# Mutating a minibinder against an HTH deoR-type protein

The target was an HTH deoR-type domain-containing protein from Paenibacillaceae.

Target sequence: MSSKNPRRQDALSAAQRKMETLRILEAEGTVRVSGLSRRFNVTEETIRRDLERLELEGIVVRTHGGAVFNRNREQYESPAIQRETQNIEEKKAIVEHALSLIQPGDVIALDASTTCLHLVKQLPNRPLTVLTYSLAIANELVPKTEINVILIGGYLDRDSMANTGIHAEKMVESYHVDKFLFSCHGFDLTRGLTEPSEAHVQLKKKIIEISDELILLTDSSKFRRKSLVRFMGMEDLNRFITDDQLPEEAIHELEEMGVQVIVVD

Starting binder sequence: SVLMRVGDAFVIITVYANGFGRIPMNVEVLREGEEPLQISRDVKKKRKSVEKALRAILRRLEYRLSKEDAEKIVSRAREMARKALQ

The two are predicted to dock like this:
Amino acid sequence: MSSKNPRRQDALSAAQRKMETLRILEAEGTVRVSGLSRRFNVTEETIRRDLERLELEGIVVRTHGGAVFNRNREQYESPAIQRETQNIEEKKAIVEHALSLIQPGDVIALDASTTCLHLVKQLPNRPLTVLTYSLAIANELVPKTEINVILIGGYLDRDSMANTGIHAEKMVESYHVDKFLFSCHGFDLTRGLTEPSEAHVQLKKKIIEISDELILLTDSSKFRRKSLVRFMGMEDLNRFITDDQLPEEAIHELEEMGVQVIVVD
Amino acid sequence: SVLMRVGDAFVIITVYANGFGRIPMNVEVLREGEEPLQISRDVKKKRKSVEKALRAILRRLEYRLSKEDAEKIVSRAREMARKALQ
């Protein structure tokens, strides 16, 4: 049982569960899925996901019905990531980090941005499902036969090589995605994310509604750029990957909103 | 990752060299009564980039924690980053 923005709206947040689980582990050395499920009034599947995340961090070792505290933290192996000028590498770094967030078997949505096009050009041919309204992205994925592609149909916008319109919007409603990776033409801490096209915005809003995690990919040159149509607030993002030219004050404010800002150099 | 208890907070530090010449760094602060804070940097594998990131992390931590506690966290992150630079 989770919402699109559970950390900000739910009565018992994932962070609260994590902190209490850590306290129990610190005091008792072990936890049980059934015990935590009852204690936190959440499903056992939710607890298993919590414990899997802690195991990935090296905090616990999973057992059949729970987890034990990992006392050998100093030996934890991280899962898997210079220069005088970095302008050439900034777009690559944003895309490279974004690729690391995509797990085998994920269902992802991609907007029709050039950033997402660069992402798919580097996406390895491994099991995934990709939902997109971009013909350019769909075309790039044709030879990647391990990837299932859902191309949203609709009215073709030749300038963006993407499908939009009321039928595209209705088609999106039939799906659910794990992660929506997208860009914007402008963003501002008070006005939110904006685009120049109402048709694209309406479709993006529908994709936002079907997505568990919202990940913005854009460089800092879009900061405080003005564009006609707002499609979401910055506080609704889960993650934002951007470069180190974004002012520190903006980064800090976003972090206080609960957004994970990944600053690449 | 390294788990620290700093004051009344749990702090999880993740710093590693990835196989592509970069060092992702994350500091998560979990404190009762506060939203979780995640401070995330992904920098080039070189000393200057790492030190710039560590200073940014320290400045951000000082918004939520005492200077002493923030410096403890960054000292540990610096240690991990030195190993990752090797």
């Amino acid at each position: 049982m989770s919402s699109k923005n559970p950390r900000r709206q739910d009565a018992l947040s994932a962070a609260q569960r994590k902190m209490e689980t850590l306290r129990i582990l610190e005091a008792e050395g072990t936890v049980r899925v059934s015990g935590l499920s009852r204690r936190f009034n959440v499903t056992e599947e939710t607890i298993r996901r919590d414990l899997e995340r802690l195991e990935l961090e090296g905090i616990v070792v999973r057992t059949h019905g729970g987890a034990v505290f990992n006392r050998n933290r100093e030996q934890y192996e991280s899962p898997a990531i210079q220069r005088e000028t970095q302008n050439i590498e900034e777009k690559k770094a944003i895309v490279e980090h974004a690729l690391s967030l995509i797990q085998p078997g994920d269902v992802i949505a991609l907007d029709a941005s050039t950033t997402c096009l660069h992402l798919v050009k580097q996406l390895p041919n491994r099991p995934l499902t990709v939902l997109t309204y971009s013909l350019a992205i769909a075309n790039e994925l044709v030879p990647k036969t391990e990837i299932n592609v859902i191309l949203i149909g609709g009215y073709l916008d030749r300038d963006s090589m993407a499908n939009t319109g009321i039928h595209a919007e209705k088609m999106v409603e039939s799906y659910h995605v794990d992660k929506f990776l997208f860009s914007c033409h402008g963003f501002d801490l008070t006005r939110g994310l904006t685009e120049p096209s109402e048709a694209h915005v309406q479709l993006k809003k529908k994709i936002i509604e079907i997505s568990d995690e919202l990940i913005l990919l854009t460089d800092s040159s879009k900061f405080r750029r003005k564009s006609l149509v707002r499609f979401m607030g910055m506080e609704d993002l889960n993650r934002f990957i951007t470069d180190d030219q974004l002012p520190e004050e903006a980064i800090h404010e976003l972090e206080e909103m609960g957004v994970q800002v990944i600053v690449v150099d | 990752s390294v788990l620290m208890r700093v004051g009344d907070a749990f702090v999880i530090i993740t710093v590693y060299a990835n196989g592509f010449g970069r060092i992702p760094m994350n500091v998560e602060v979990l404190r009762e009564g506060e939203e979780p804070l995640q401070i995330s940097r992904d920098v080039k594998k070189k000393r200057k980039s790492v030190e710039k990131a560590l200073r940014a992390i320290l400045r951000r931590l000082e918004y939520r924690l005492s200077k002493e506690d923030a410096e403890k966290i960054v000292s540990r992150a610096r240690e991990m980053a030195r190993k990752a630079l090797q």

All structures and outcomes here were computed from models of the binding interface, not measured.

## N26S and K46R

The binder mutations N26S and K46R left predicted binding about the same. N26, on the third strand, had hydrogen-bonded to target Q260, whereas the shorter serine made no lasting contact. Loop position 46 had none with either side chain. Binder R22 also lost its hydrogen bond to the backbone of target D265. These hydrogen bonds therefore seemed dispensable, and the starting design remained the current lead.

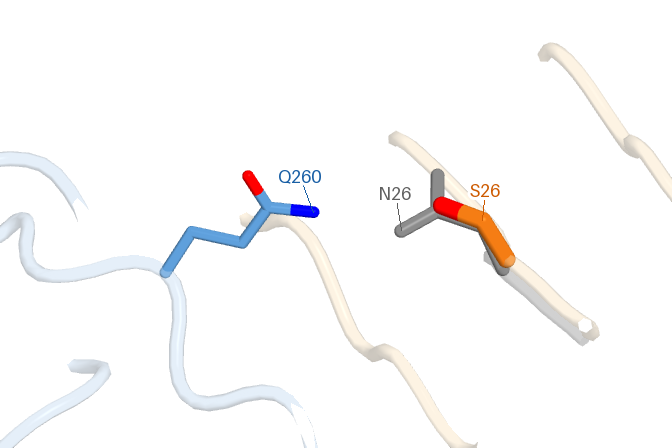
N26S is shown beside target Q260, with the old side chain gray, the new one orange and target residues blue. In every panel, a dashed line is a polar contact in that particular model; the description keeps to bonds found in a majority of the models.

## D42E

With D42E, predicted binding was weaker. D42, on the binder's fourth strand, had hydrogen-bonded to target H97 while its backbone paired with target V263 and D265. The glutamate design could not be placed reliably on the target and was dropped. Glutamate keeps the charge but adds a methylene group, so side-chain length probably mattered here.

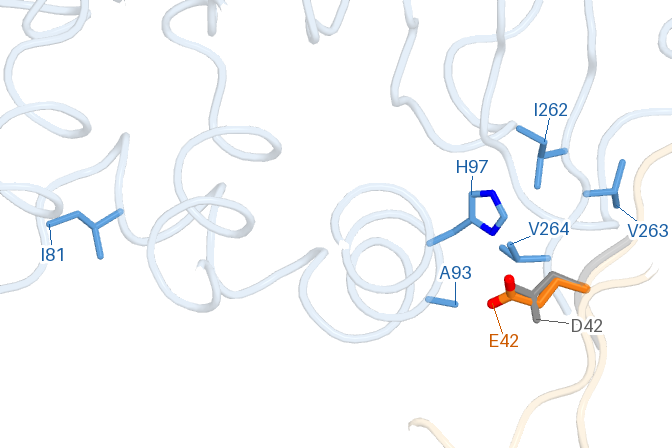
D42E is shown with target A93, H97 and I262 to V264.

## R22Y

R22Y was predicted to destabilize the complex greatly. From the third strand, R22 had formed a salt bridge with target D265 and a hydrogen bond to its backbone. The tyrosine design had no dependable binding position, plausibly because a neutral ring cannot balance the acidic end of the target chain. Arginine stayed.

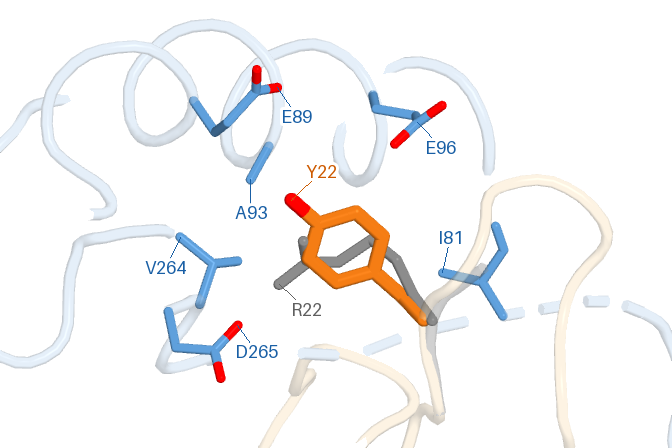
R22Y is overlaid on the earlier pose, near target E89, E96 and D265.

## V15A and K44R

Together, V15A and K44R lowered predicted affinity. V15, on the second strand, had no regular contact with the target. K44, on the fourth, had rested against target D265 and hydrogen-bonded to it through the backbone. The new complex was too uncertain to interpret. Alanine may have loosened the binder's fold, or arginine may have fitted poorly, and neither was kept.

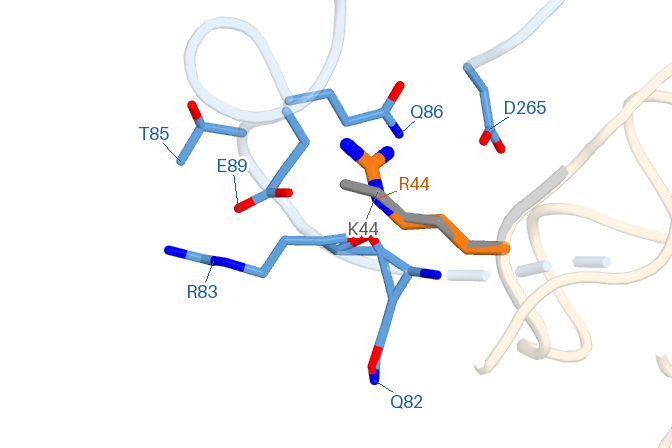
K44R is overlaid on the earlier pose, with target Q82, Q86, E89 and D265.

## Y63R

Y63R was predicted to bind more tightly. On the binder's helix, both tyrosine and arginine lay against target H252, while elsewhere binder R41 lost its salt bridge to target E255. These contacts did not explain the gain, although a rigid aromatic ring may have been an awkward fit on this polar, acidic helix of the target. This design became the current lead.

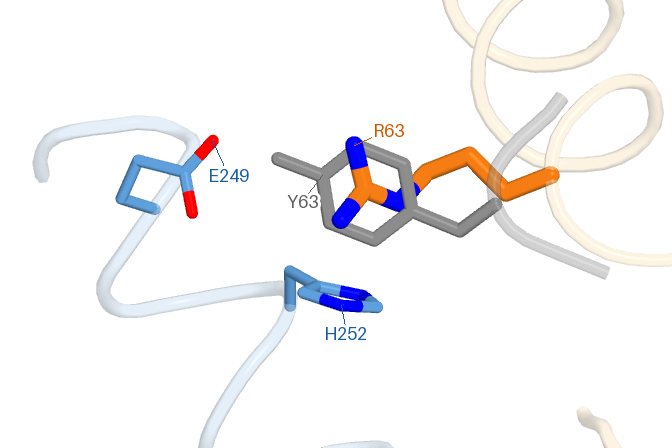
Y63R is shown beside target E249 and H252.

## R63S

R63S made little difference to predicted affinity, even though serine gave up the arginine's contact with target H252. Since a small neutral residue did about as well, the earlier gain may have come more from removing tyrosine than from adding positive charge. The current lead kept R63.

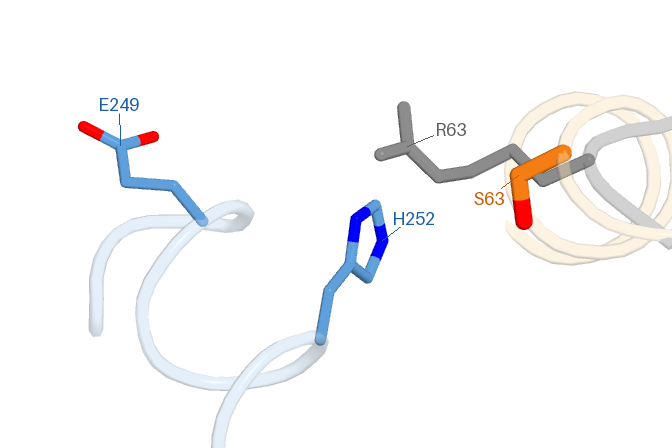
R63S is shown beside target E249 and H252.

## D42W

D42W was predicted to bind far more weakly. In the current lead, D42 nestled against target H97 and V264, hydrogen-bonded to H97 and paired its backbone with target V263 and D265. With tryptophan, no convincing arrangement of the complex emerged, and the mutation was discarded. Both replacements tried were larger than aspartate, suggesting a cramped site where extra bulk disturbs the strand pairing.

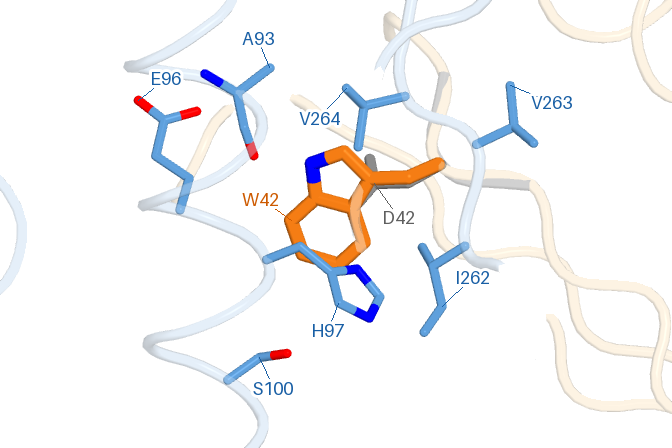
D42W is overlaid on the earlier pose, among target A93, E96, H97 and V264.

## F10Q and R31K

With F10Q and R31K, predicted binding was much stronger. Neither position 10, on the second strand, nor position 31, in a loop, touched the target consistently before or after. The contacts thus offered no explanation. An indirect effect on the binder's fold was possible, but neither mutation was tried alone. Both were carried forward in the new current lead.

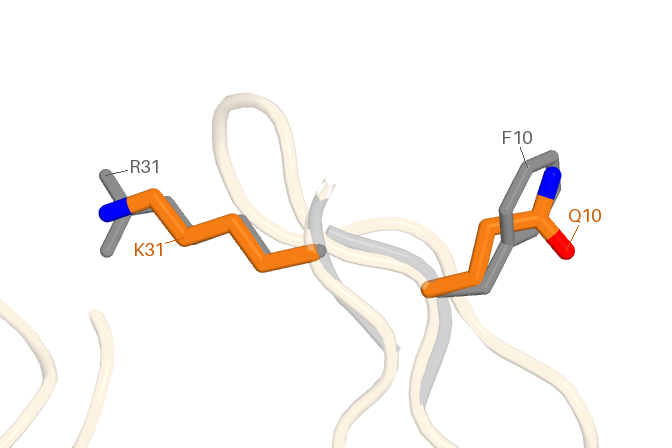
F10Q and R31K are shown with the old binder overlaid on the new pose and no target residue near enough to draw.

## V6I and Q38R

The predicted effect of V6I with Q38R was roughly neutral. Position 6, on the first strand, made no persistent target contact in either form. Q38, on the fourth strand, had both touched and hydrogen-bonded to target Q260. Arginine kept the contact without the hydrogen bond, and the binder shifted on the target. That hydrogen bond appeared replaceable, but the current lead was unchanged.

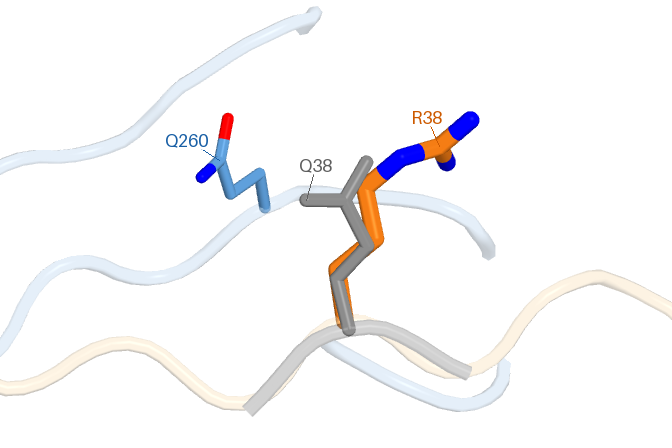
Q38R is shown beside target Q260.

## S40A and V43A

S40A combined with V43A gave much lower predicted affinity. Both sat on the fourth strand. S40 had hydrogen-bonded to target Q260, leaned on I262 and paired its backbone with V263, while V43 had touched target D265. The modelled binder no longer settled into a clear position. Losing the serine hydroxyl or the strand-favoring valine could have been responsible, and both original residues were retained.

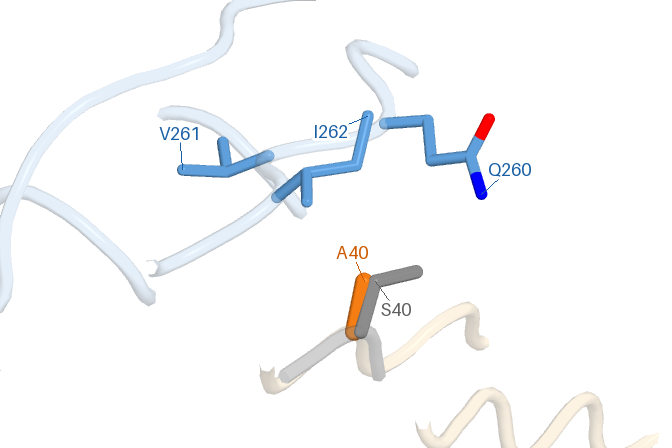
S40A is overlaid on the earlier pose, beside target Q260, V261 and I262.

## F20K

The predicted effect of F20K was strongly negative. In the current lead, F20 reached from a loop to lie against E96 and L99 on a target helix. The lysine design had no trustworthy pose and was set aside. Although lysine could in principle pair with E96, it probably could not replace the ring's broad nonpolar contact with L99.

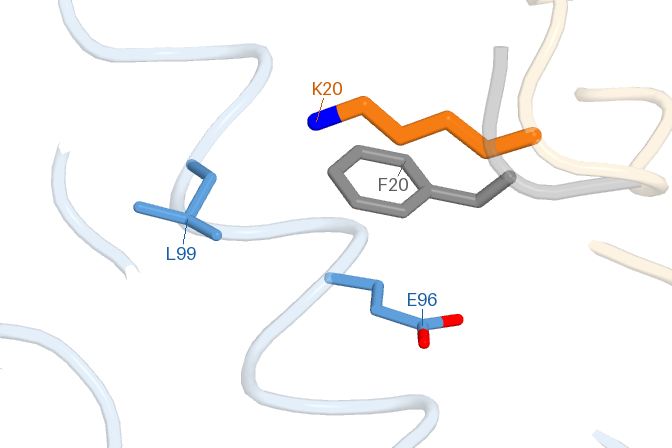
F20K is overlaid on the earlier pose, next to target E96 and L99.

## F20K and Q38R

Pairing F20K with Q38R also made predicted binding far weaker. The current lead had F20 against target E96 and L99, and Q38 hydrogen-bonded to target Q260, but the new design's placement was unresolved. F20K alone had caused a large loss and Q38R had been tolerated alongside V6I, so the missing ring was the likelier cause. Neither mutation was adopted.

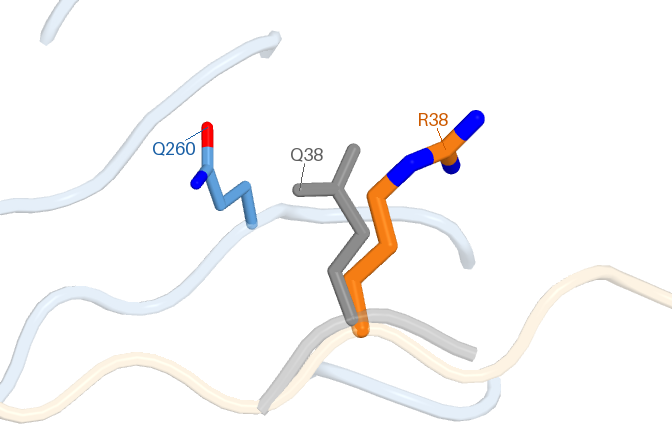
Q38R is overlaid on the earlier pose, next to target Q260.

## R41W

Predicted affinity fell sharply with R41W. R41, on the fourth strand, had lain against target V263, and the tryptophan design yielded no credible binding geometry. Because its salt bridge to target E255 had already disappeared in the Y63R design, arginine may have mattered more for its slender, flexible shape than for that pairing. It stayed in place.

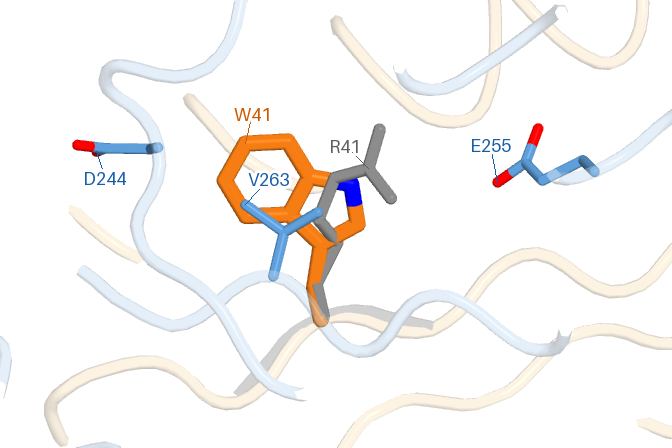
R41W is overlaid on the earlier pose, near target D244, E255 and V263.

## F20S

The F20S design was predicted to bind much more weakly. Serine kept none of the ring's contacts with target E96 and L99, and binder N26 lost its hydrogen bond to target Q260. With both a long charged residue and a small polar one faring poorly, position 20 seemed to need nonpolar bulk. Phenylalanine was retained.

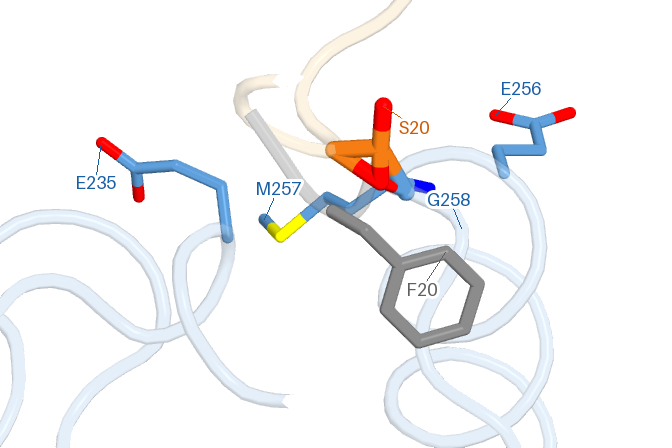
F20S is shown with the old binder overlaid on the new pose, near target E235, E256, M257 and G258.

## K44R and R64H

K44R together with R64H was predicted to destabilize the complex severely. K44 had engaged target D265, and R64, on the binder's helix, had formed a salt bridge with target E256. How the new design would sit was unclear, and it was not kept. Histidine is shorter and mostly uncharged, so it would be a poor partner for E256. However, K44R had now appeared in two designs with weaker predicted binding, never alone, so the loss could not be assigned to either mutation.

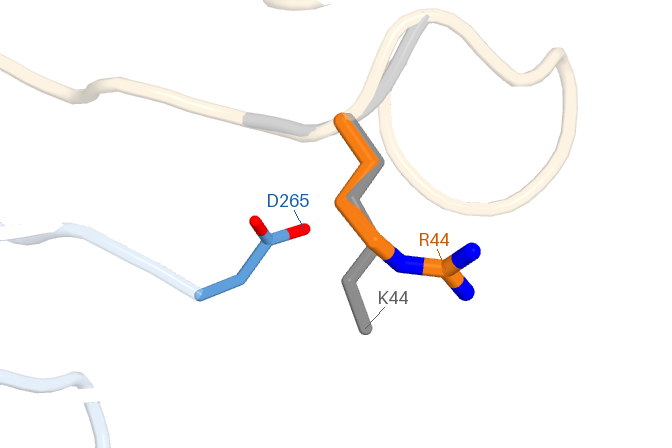
K44R is overlaid on the earlier pose, beside target D265.

## The final design

The best design carried F10Q, R31K and Y63R. Its interface was modelled with confidence, and its predicted binding was much stronger than that of the starting design.

Final binder sequence: SVLMRVGDAQVIITVYANGFGRIPMNVEVLKEGEEPLQISRDVKKKRKSVEKALRAILRRLERRLSKEDAEKIVSRAREMARKALQ

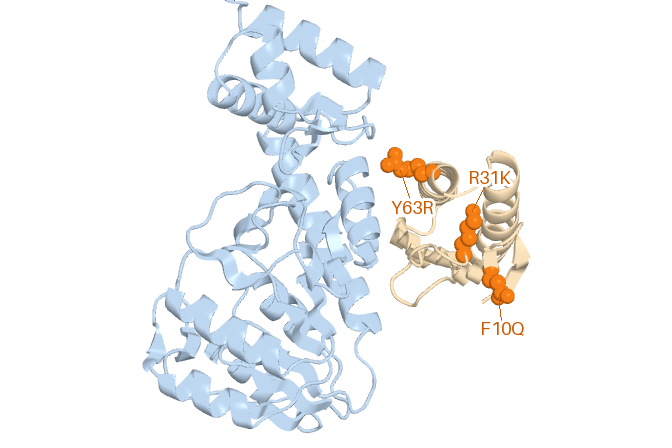
The final complex is shown with the target pale blue, the binder pale orange and the side chains that differ from the start as orange spheres.

## What this target wants from a binder

The predictions favored a binder strand, residues 38 to 44, running along target Q260 to D265, with backbone pairing through S40 and D42. Position 42 did best as a short aspartate beside target H97, and position 41 as a flexible arginine against target V263. S40 and V43 were worth keeping as a pair. On the flanks, the models preferred a large nonpolar ring at position 20 against target E96 and L99, and a positive side chain at position 22 for target D265.

The binder's helix met acidic target residues with basic ones: K52 paired with D244, R59 with E248, R60 with E255 and E256, R63 with E249, and R64 with E256. Not every pairing appeared essential, since serine had served about as well at position 63. Positions 26 and 38 also tolerated change, and the gain from Q10 with K31 suggested that residues outside the interface could matter.

The predictions argued against enlarging position 42, placing tryptophan at 41 or tyrosine at 22 or 63, and making position 20 polar. K44R, V15A and R64H remained suspect, but none had been tried on its own.